# A Minibinder at the Sheet Edge of Acetolactate Synthase

A phenylalanine on an exposed β-strand marked the centre of this site on acetolactate synthase from Rhodobacterales. It offered a partner both an aromatic ring to cover and a backbone to pair with, and the partner here was a 74-residue minibinder. Every structure and binding outcome described below was computed, not measured.

Target sequence: MTAPDLSAQETAAVALPSGLVVNYLDRIDESPTWRYRYIAPALDEDAVDFAAVAEDMEVLCATHALPQLQHDGRSPERIIVSLMSEKLDFGVMSPEVRQFFESYRVEDNLCIWEVF

Starting binder: MRLKAIITLEKEEDGSYLARIEVSDVEKGKPFISFSLKALTKDEEELKEAVRRRLEENGYDVSNAEIEVEIIEQ

Predicted structure:
Amino acid sequence: MTAPDLSAQETAAVALPSGLVVNYLDRIDESPTWRYRYIAPALDEDAVDFAAVAEDMEVLCATHALPQLQHDGRSPERIIVSLMSEKLDFGVMSPEVRQFFESYRVEDNLCIWEVF
Amino acid sequence: MRLKAIITLEKEEDGSYLARIEVSDVEKGKPFISFSLKALTKDEEELKEAVRRRLEENGYDVSNAEIEVEIIEQ
């Protein structure tokens, strides 16, 4: 019997400090800003803590988005991290889909939460 | 679409405010978009426009949306 590799359509899931699990969706080049989008199904739960999710997004910026951009030879000035409970096309507003986003200024190879 | 933004302000030691924003559809009532911004004012109209700009920056077409604002000071 041949056991072909059923090549996963696996999206690498990332577990964050709050216990939230996200899957990287894509990134959008708006140089000098880069937008990183992630799917996090648990965001639909009633007990989602805004502060905990904000900390998770900073971790995503520091450990995934910025390192990936630097590896690709990019020098972003700002990174926007966006979470959504289900996949949406960019710019779609859906009251049925929970979304969080935060903006980070990149300074000295660090993601600095900056809301300007 | 009619939106409601609940803006929770926490005053920072430099005199600015950390604003936590939760946006809901007025008819549905449940928040569906959350984000933060730094505000230099607690003026309602200025905060409303800051919320509109941040939403537009994130791709949402809200230039003509009615946005109700509720400000909660911490």
């Amino acid at each position: 019997m041949t056991a072909p590799d059923l090549s996963a359509q696996e999206t690498a899931a990332v577990a964050l400090p709050s216990g939230l699990v996200v899957n990287y969706l894509d990134r959008i080049d708006e140089s000098p800003t880069w937008r990183y989008r992630y799917i996090a199904p648990a965001l639909d739960e009633d007990a989602v803590d805004f502060a905990a999710v904000a900390e998770d997004m900073e971790v995503l910026c520091a450990t995934h988005a910025l390192p990936q951009l630097q590896h690709d030879g990019r020098s972003p000035e700002r990174i926007i991290v966006s979470l959504m409970s289900e996949k949406l096309d960019f710019g779609v507003m859906s009251p049925e889909v929970r979304q969080f986003f935060e903006s980070y200024r990149v300074e000295d190879n660090l993601c600095i939460w900056e809301v300007f | 679409m009619r939106l409601k933004a609940i803006i929770t302000l926490e005053k920072e030691e430099d005199g600015s405010y950390l604003a936590r924003i939760e946006v809901s559809d007025v008819e549905k009532g449940k928040p569906f978009i959350s984000f933060s911004l730094k505000a230099l004012t607690k003026d309602e109209e200025e905060l409303k426009e800051a919320v509109r700009r941040r939403l537009e920056e994130n791709g949402y077409d809200v230039s003509n949306a009615e946005i109700e604002v509720e400000i909660i000071e911490q």

That phenylalanine was the target's Phe101. In the starting model, the binder's third strand paired with the target backbone at Gln99 and Phe101, while its helix ended near target Arg35 and Arg78. Target Met93 lay toward one end of the interface, and target Trp113, Val115 and Phe116 toward the other. Each candidate was made from the best design so far, called the reference, and compared with it.

## The paired strand and the end of the helix

The first candidate had alanine in place of Pro31, tyrosine in place of Phe32, tryptophan in place of Ile33 and phenylalanine in place of Asn58. Swapping these in was predicted to leave a much weaker binder. Binder residue 32 lost its backbone hydrogen bond to target Gln99, residue 33 left target Phe101, and the salt bridge from binder Lys28 to target Glu96 disappeared. The strand pairing may have been disturbed, though no single mutation could be blamed.

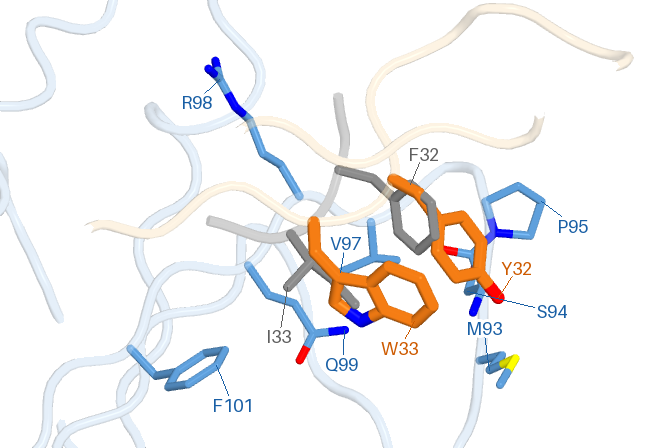
Tyrosine in place of Phe32 and tryptophan in place of Ile33 near target Met93, Pro95, Gln99 and Phe101, with old side chains gray, new ones orange and target residues blue. Here and below, any dashes link polar atoms that lie close in one sampled model; the text follows the consensus of the predictions, so the two can differ.

The next candidate carried methionine in place of Leu18, valine in place of Phe35, phenylalanine in place of Arg54 and tyrosine in place of Asn58. It was expected to bind less avidly than the reference. The tyrosine reached target Ile80 and hydrogen-bonded to target Ser103, but binder positions 35 and 54 both gave up their packing against target Phe101. Uncovering that ring may have outweighed the gains.

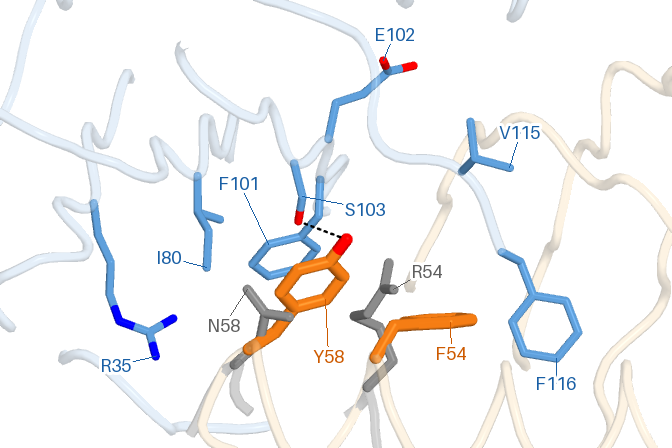
Tyrosine in place of Asn58 and phenylalanine in place of Arg54, with target Arg35, Ile80, Phe101 and Ser103.

Tyrosine in place of Ser34 came next, alone. Judged against the reference, its modelled hold was neither firmer nor looser. The ring lay against target Phe50, Arg98 and Phe100 and kept the backbone pairing, but the serine's hydrogen bond to Arg98 went, as did the salt bridge of binder Lys28. Gains and losses apparently cancelled.

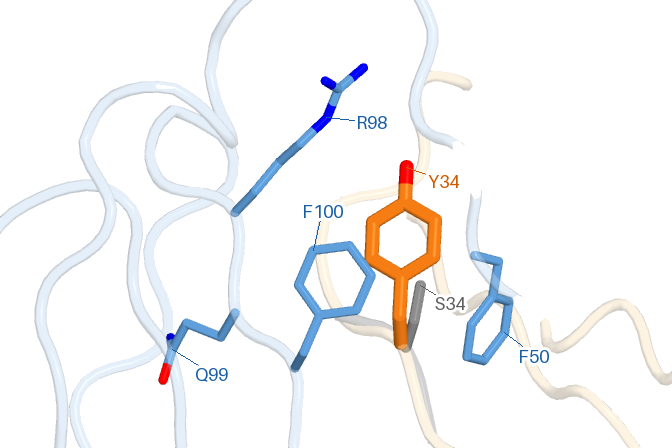
Tyrosine in place of Ser34, with target Phe50, Arg98 and Phe100.

With phenylalanine in place of Asn58 as the only mutation, the predicted complex seemed more tightly bound. The asparagine had hydrogen-bonded to target Arg35 and touched target Phe101. The new ring gave up that bond and spanned target Ile80 and Phe101, suggesting that covering this nonpolar patch was worth more. The first candidate had contained the same mutation, which showed how a group can hide a useful member. The Phe58 design became the reference.

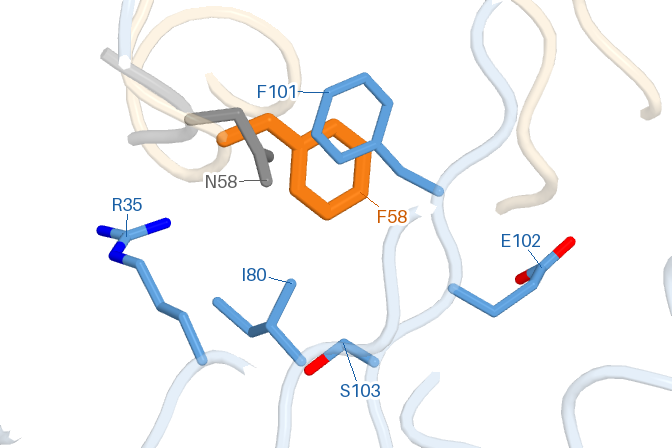
Phenylalanine in place of Asn58, with target Arg35, Ile80 and Phe101.

Lysine in place of Met1, alanine in place of Leu18, leucine in place of Ile21 and arginine in place of Phe58 were checked together in silico and looked like a large downgrade. The arginine still reached target Ile80 and Phe101, but it brought positive charge close to target Arg35 and Arg78. Binder residues 1, 3 and 33 also lost packing against target Met93. Both repulsion and lost nonpolar contact were plausible causes.

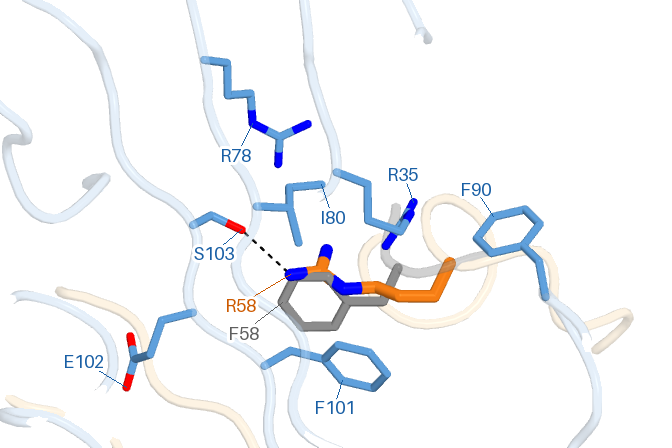
Arginine in place of Phe58, with target Arg35, Arg78, Ile80 and Phe101.

## The Met93 loop and the central aromatic rings

Swapping in phenylalanine in place of Asp25 left an equally good binder, by prediction. The aspartate had touched target Pro95, and the ring added target Met93. Extra nonpolar contact at this rim seemed to bring little, and the mutation was not kept.

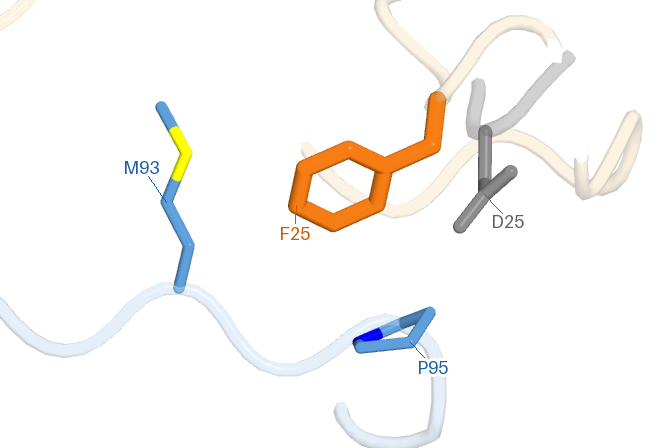
Phenylalanine in place of Asp25, with target Met93 and Pro95.

Another candidate combined tyrosine in place of Ser34, serine in place of Glu46, leucine in place of Ala50 and phenylalanine in place of Tyr60. It was expected to bind more avidly than the reference. Binder Leu50 reached target Phe116, where alanine had made no lasting contact, and Tyr34 both lay against and hydrogen-bonded to target Arg98. Binder Phe60 lost a hydrogen bond to target Gln99 but stayed against target Gly91, Val92, Met93 and Phe101, while residue 46 remained off the interface.

Since Tyr34 alone had been neutral earlier, the new leucine contact was a reasonable explanation, but it was never isolated. All four mutations passed into the new reference.

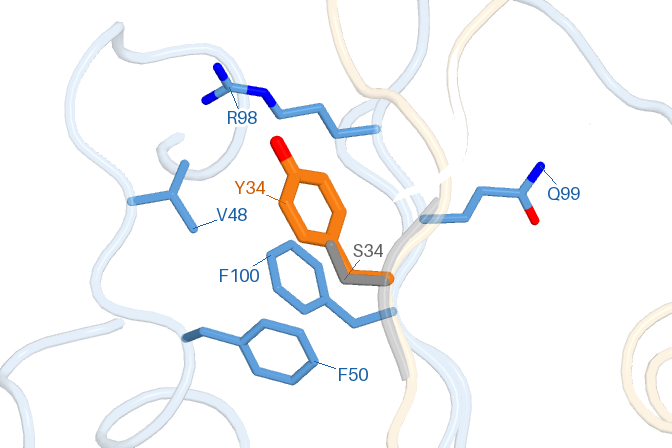
Tyrosine in place of Ser34, with target Val48, Phe50, Arg98 and Phe100.

Threonine in place of Phe58 followed, and its computed hold was looser than that of the reference. The residue kept contact with target Phe101 and made a backbone hydrogen bond to target Arg35, but no longer reached target Ile80. This single mutation supported the idea that the position favored a large nonpolar side chain.

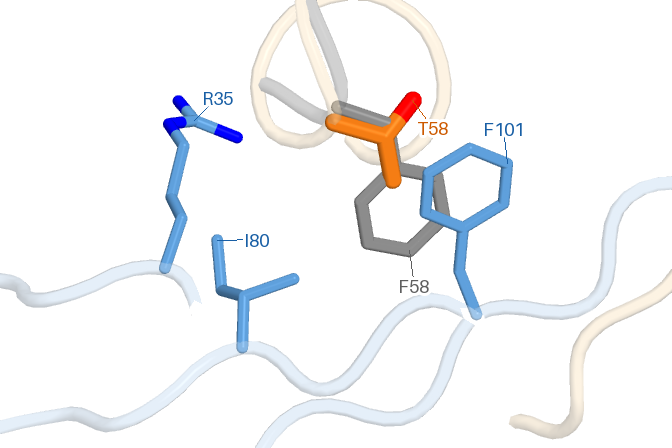
Threonine in place of Phe58, with target Arg35, Ile80 and Phe101.

With valine in place of both Ile21 and Ile33, alanine in place of Tyr34 and leucine in place of Phe60, the modelled complex seemed more loosely bound. Every side chain had shrunk. Binder residue 33 lost target Met93, residue 34 lost target Arg98, and residue 60 lost target Val92. A new salt bridge from binder Glu22 to Arg98 apparently could not make up for the thinner packing.

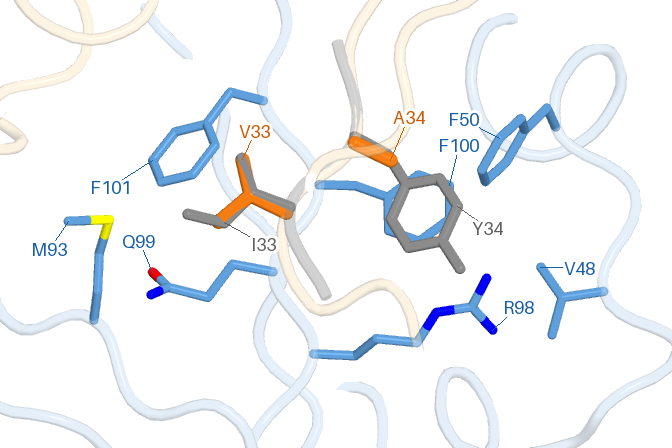
Alanine in place of Tyr34 and valine in place of Ile33, with target Phe50, Met93, Arg98 and Phe101.

Leucine in place of Phe32, arginine in place of Leu50, glycine in place of Phe58 and lysine in place of Val62 together looked like a downgrade in the calculation. The first two preserved their positions' contacts, and the lysine leaned on target Met93, although binder Met1 and Leu3 left it. Glycine lost target Ile80 and only grazed target Phe101. Given the single mutations at position 58, the missing ring probably contributed.

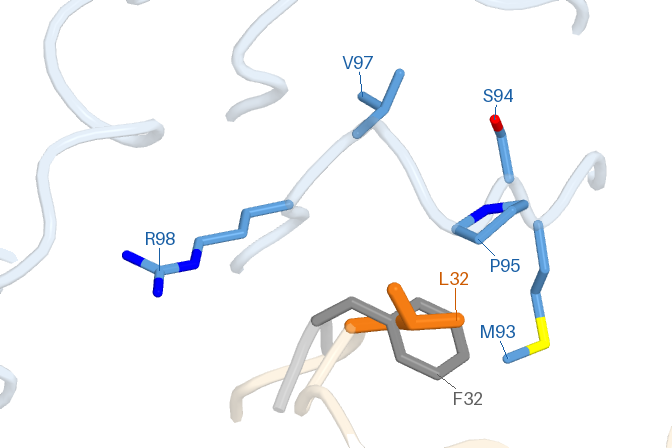
Leucine in place of Phe32, with target Met93, Ser94 and Pro95.

The following candidate had phenylalanine in place of both Leu18 and Tyr34, leucine in place of Phe35 and asparagine in place of Arg54. These swaps were predicted to leave a weaker binder. Without its hydroxyl, binder residue 34 lost the hydrogen bond to target Arg98, and Leu35 merely brushed target Phe101. Binder Ser36 also lost its backbone hydrogen bond to target Glu102. The cost may have been spread along the strand.

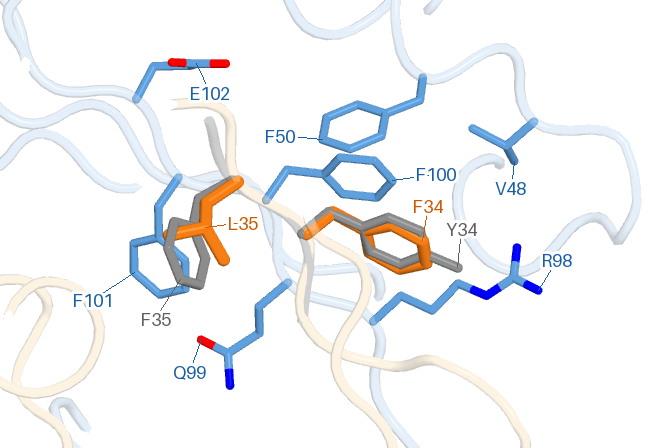
Phenylalanine in place of Tyr34 and leucine in place of Phe35, with target Phe50, Arg98, Phe101 and Glu102.

## The two ends of the interface

A candidate with histidine in place of Lys28 was expected to bind about as well as the reference. Histidine stayed against target Pro95 but dropped the salt bridge to target Glu96. Charge pairs at a rim compete with water and often contribute little, which may have applied here. The lysine was retained.

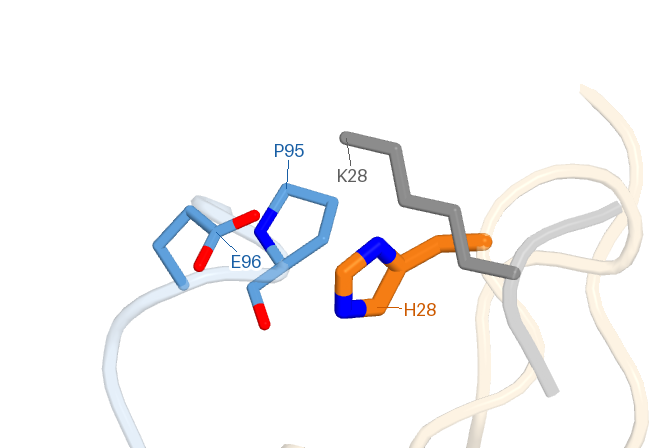
Histidine in place of Lys28, with target Pro95 and Glu96.

At the far end of the binder's third strand came alanine in place of Leu37, proline in place of Lys38, isoleucine in place of Ala39 and lysine in place of Leu40. Judged against the reference, the predicted hold was firmer. Binder Pro38 kept the contacts with target Trp113 and Val115 and added a backbone hydrogen bond to target Phe116. Binder residue 40, previously unengaged, now lay against Val115 and Phe116 and made its own backbone bond to the latter. Binder Glu49 also met that ring.

Proline cannot donate a backbone hydrogen bond, but its carbonyl can accept one. The reshaped segment seemed to extend the pairing to the target's C-terminus, and the four mutations were carried forward as a group.

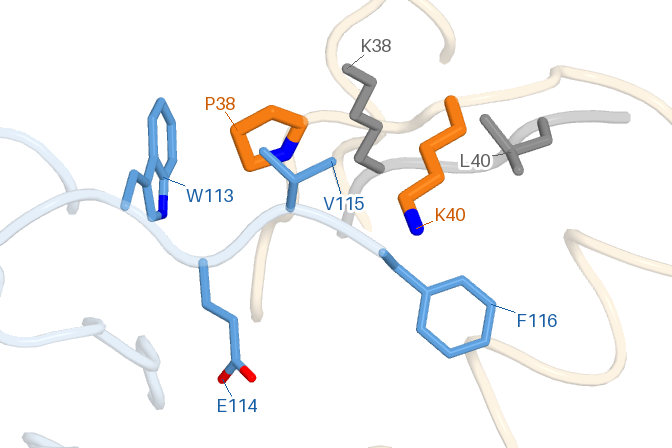
Proline in place of Lys38 and lysine in place of Leu40, with target Trp113, Glu114, Val115 and Phe116.

With methionine in place of Pro38, asparagine in place of Lys40, glutamate in place of Ser46 and asparagine in place of Phe58, the computed complex seemed more loosely bound. Binder residue 40 let go of target Phe116, and residue 58 traded target Ile80 for the old hydrogen bond to target Arg35. Undoing the earlier gain at position 58 probably accounted for part of the decline.

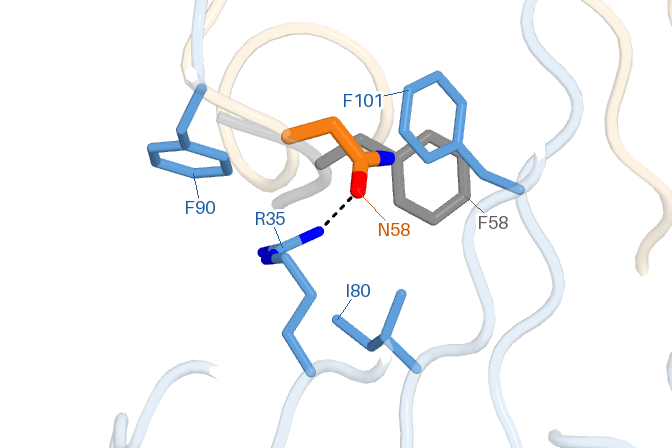
Asparagine in place of Phe58, with target Arg35, Ile80, Phe90 and Phe101.

## The surface around target Phe50 and Trp113

Leucine in place of Arg20, glycine in place of Tyr34, alanine in place of Pro38 and valine in place of Arg54 were checked in silico and looked like a large downgrade. Binder Gly34 kept its backbone bonds but lost all packing against target Phe50, Arg98 and Phe100. Binder Ala38 likewise kept its backbone bond while leaving target Trp113 and Val115, and residue 20 lost target Ala51. Backbone pairing seemed to need side-chain support, and glycine may also have made the strand less stable.

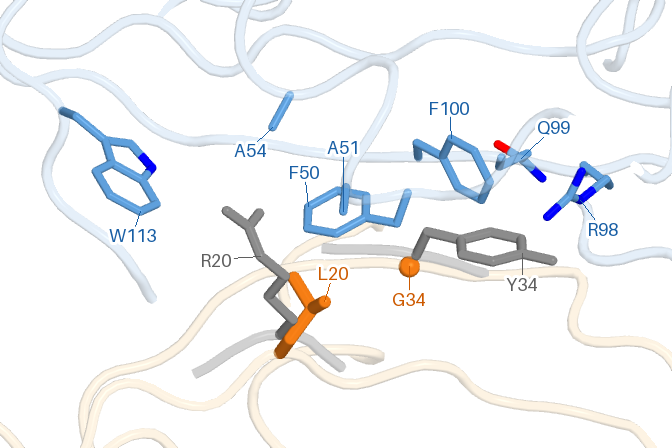
Glycine in place of Tyr34 and leucine in place of Arg20, with target Phe50, Ala51, Arg98 and Phe100.

Another candidate carried glycine in place of Tyr34, methionine in place of Phe35, alanine in place of Pro38 and isoleucine in place of Leu50. Swapping these in was predicted to leave a much weaker binder. Binder residue 34 again lost its packing, Met35 scarcely reached target Phe101, and Ile50 fell away from target Phe116. Binder Ala38 lost target Trp113 and its bond to Phe116. Sharing Gly34 and Ala38 with the previous candidate cast suspicion on that pair without separating their effects.

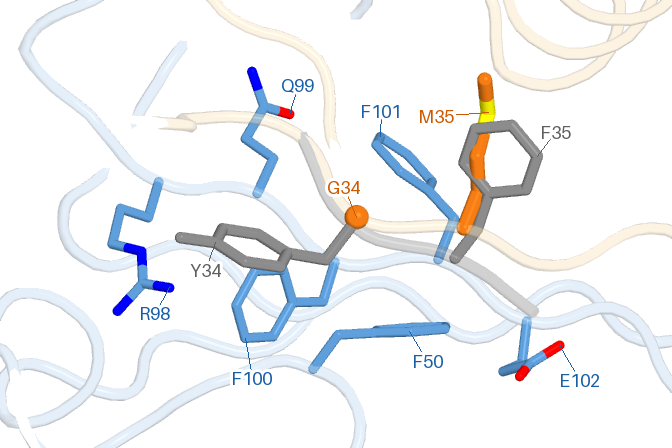
Glycine in place of Tyr34 and methionine in place of Phe35, with target Phe50, Arg98, Phe100 and Phe101.

The candidate with only alanine in place of Leu18 was expected to bind about as avidly as the reference, and was not adopted. Even alanine still touched target Trp113, so bulk seemed unnecessary here. This suggested that the fifth candidate's large loss had come mainly from its other mutations.

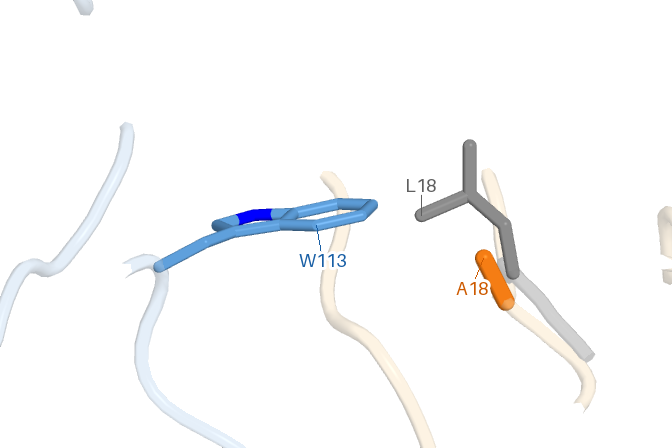
Alanine in place of Leu18, with target Trp113.

## The interface as a whole

The best design was the thirteenth candidate, predicted to bind far better than the start and modelled with a confident interface. It had acquired Phe58, then Tyr34, Ser46, Leu50 and Phe60, and finally Ala37, Pro38, Ile39 and Lys40.

Final binder: MRLKAIITLEKEEDGSYLARIEVSDVEKGKPFIYFSAPIKTKDEESLKELVRRRLEEFGFDVSNAEIEVEIIEQ

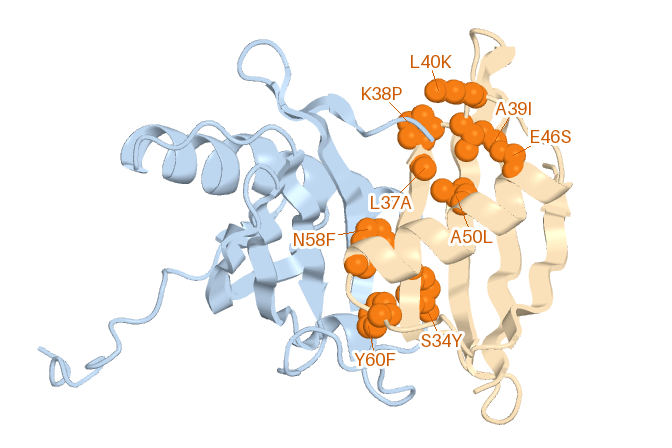
The whole final complex, with the target pale blue, the binder pale orange and the side chains that differ from the start as orange spheres.

The predictions favored a binder strand paired with target Gln99 and Phe101 and surrounded by nonpolar packing. The clearest preference was phenylalanine at binder position 58, covering target Ile80 and Phe101. Evidence from grouped mutations also favored binder Ile33, Phe35 and an aromatic residue at 60 around target Met93 and Phe101. At the target's C-terminus it favored binder Pro38 and Lys40 bonding to the Phe116 backbone, with Leu50 against the ring. Binder position 34 accepted serine or tyrosine facing target Phe50, Arg98 and Phe100, and positions 18, 25 and 28 tolerated the single mutations tried.

The predictions disfavored small polar residues at binder position 58 and, less certainly, glycine there or a positive charge beside the target's arginines. They also went against combinations that crowded binder positions 32 and 33, removed the ring at 35, or stripped 34 and 38 down to glycine and alanine.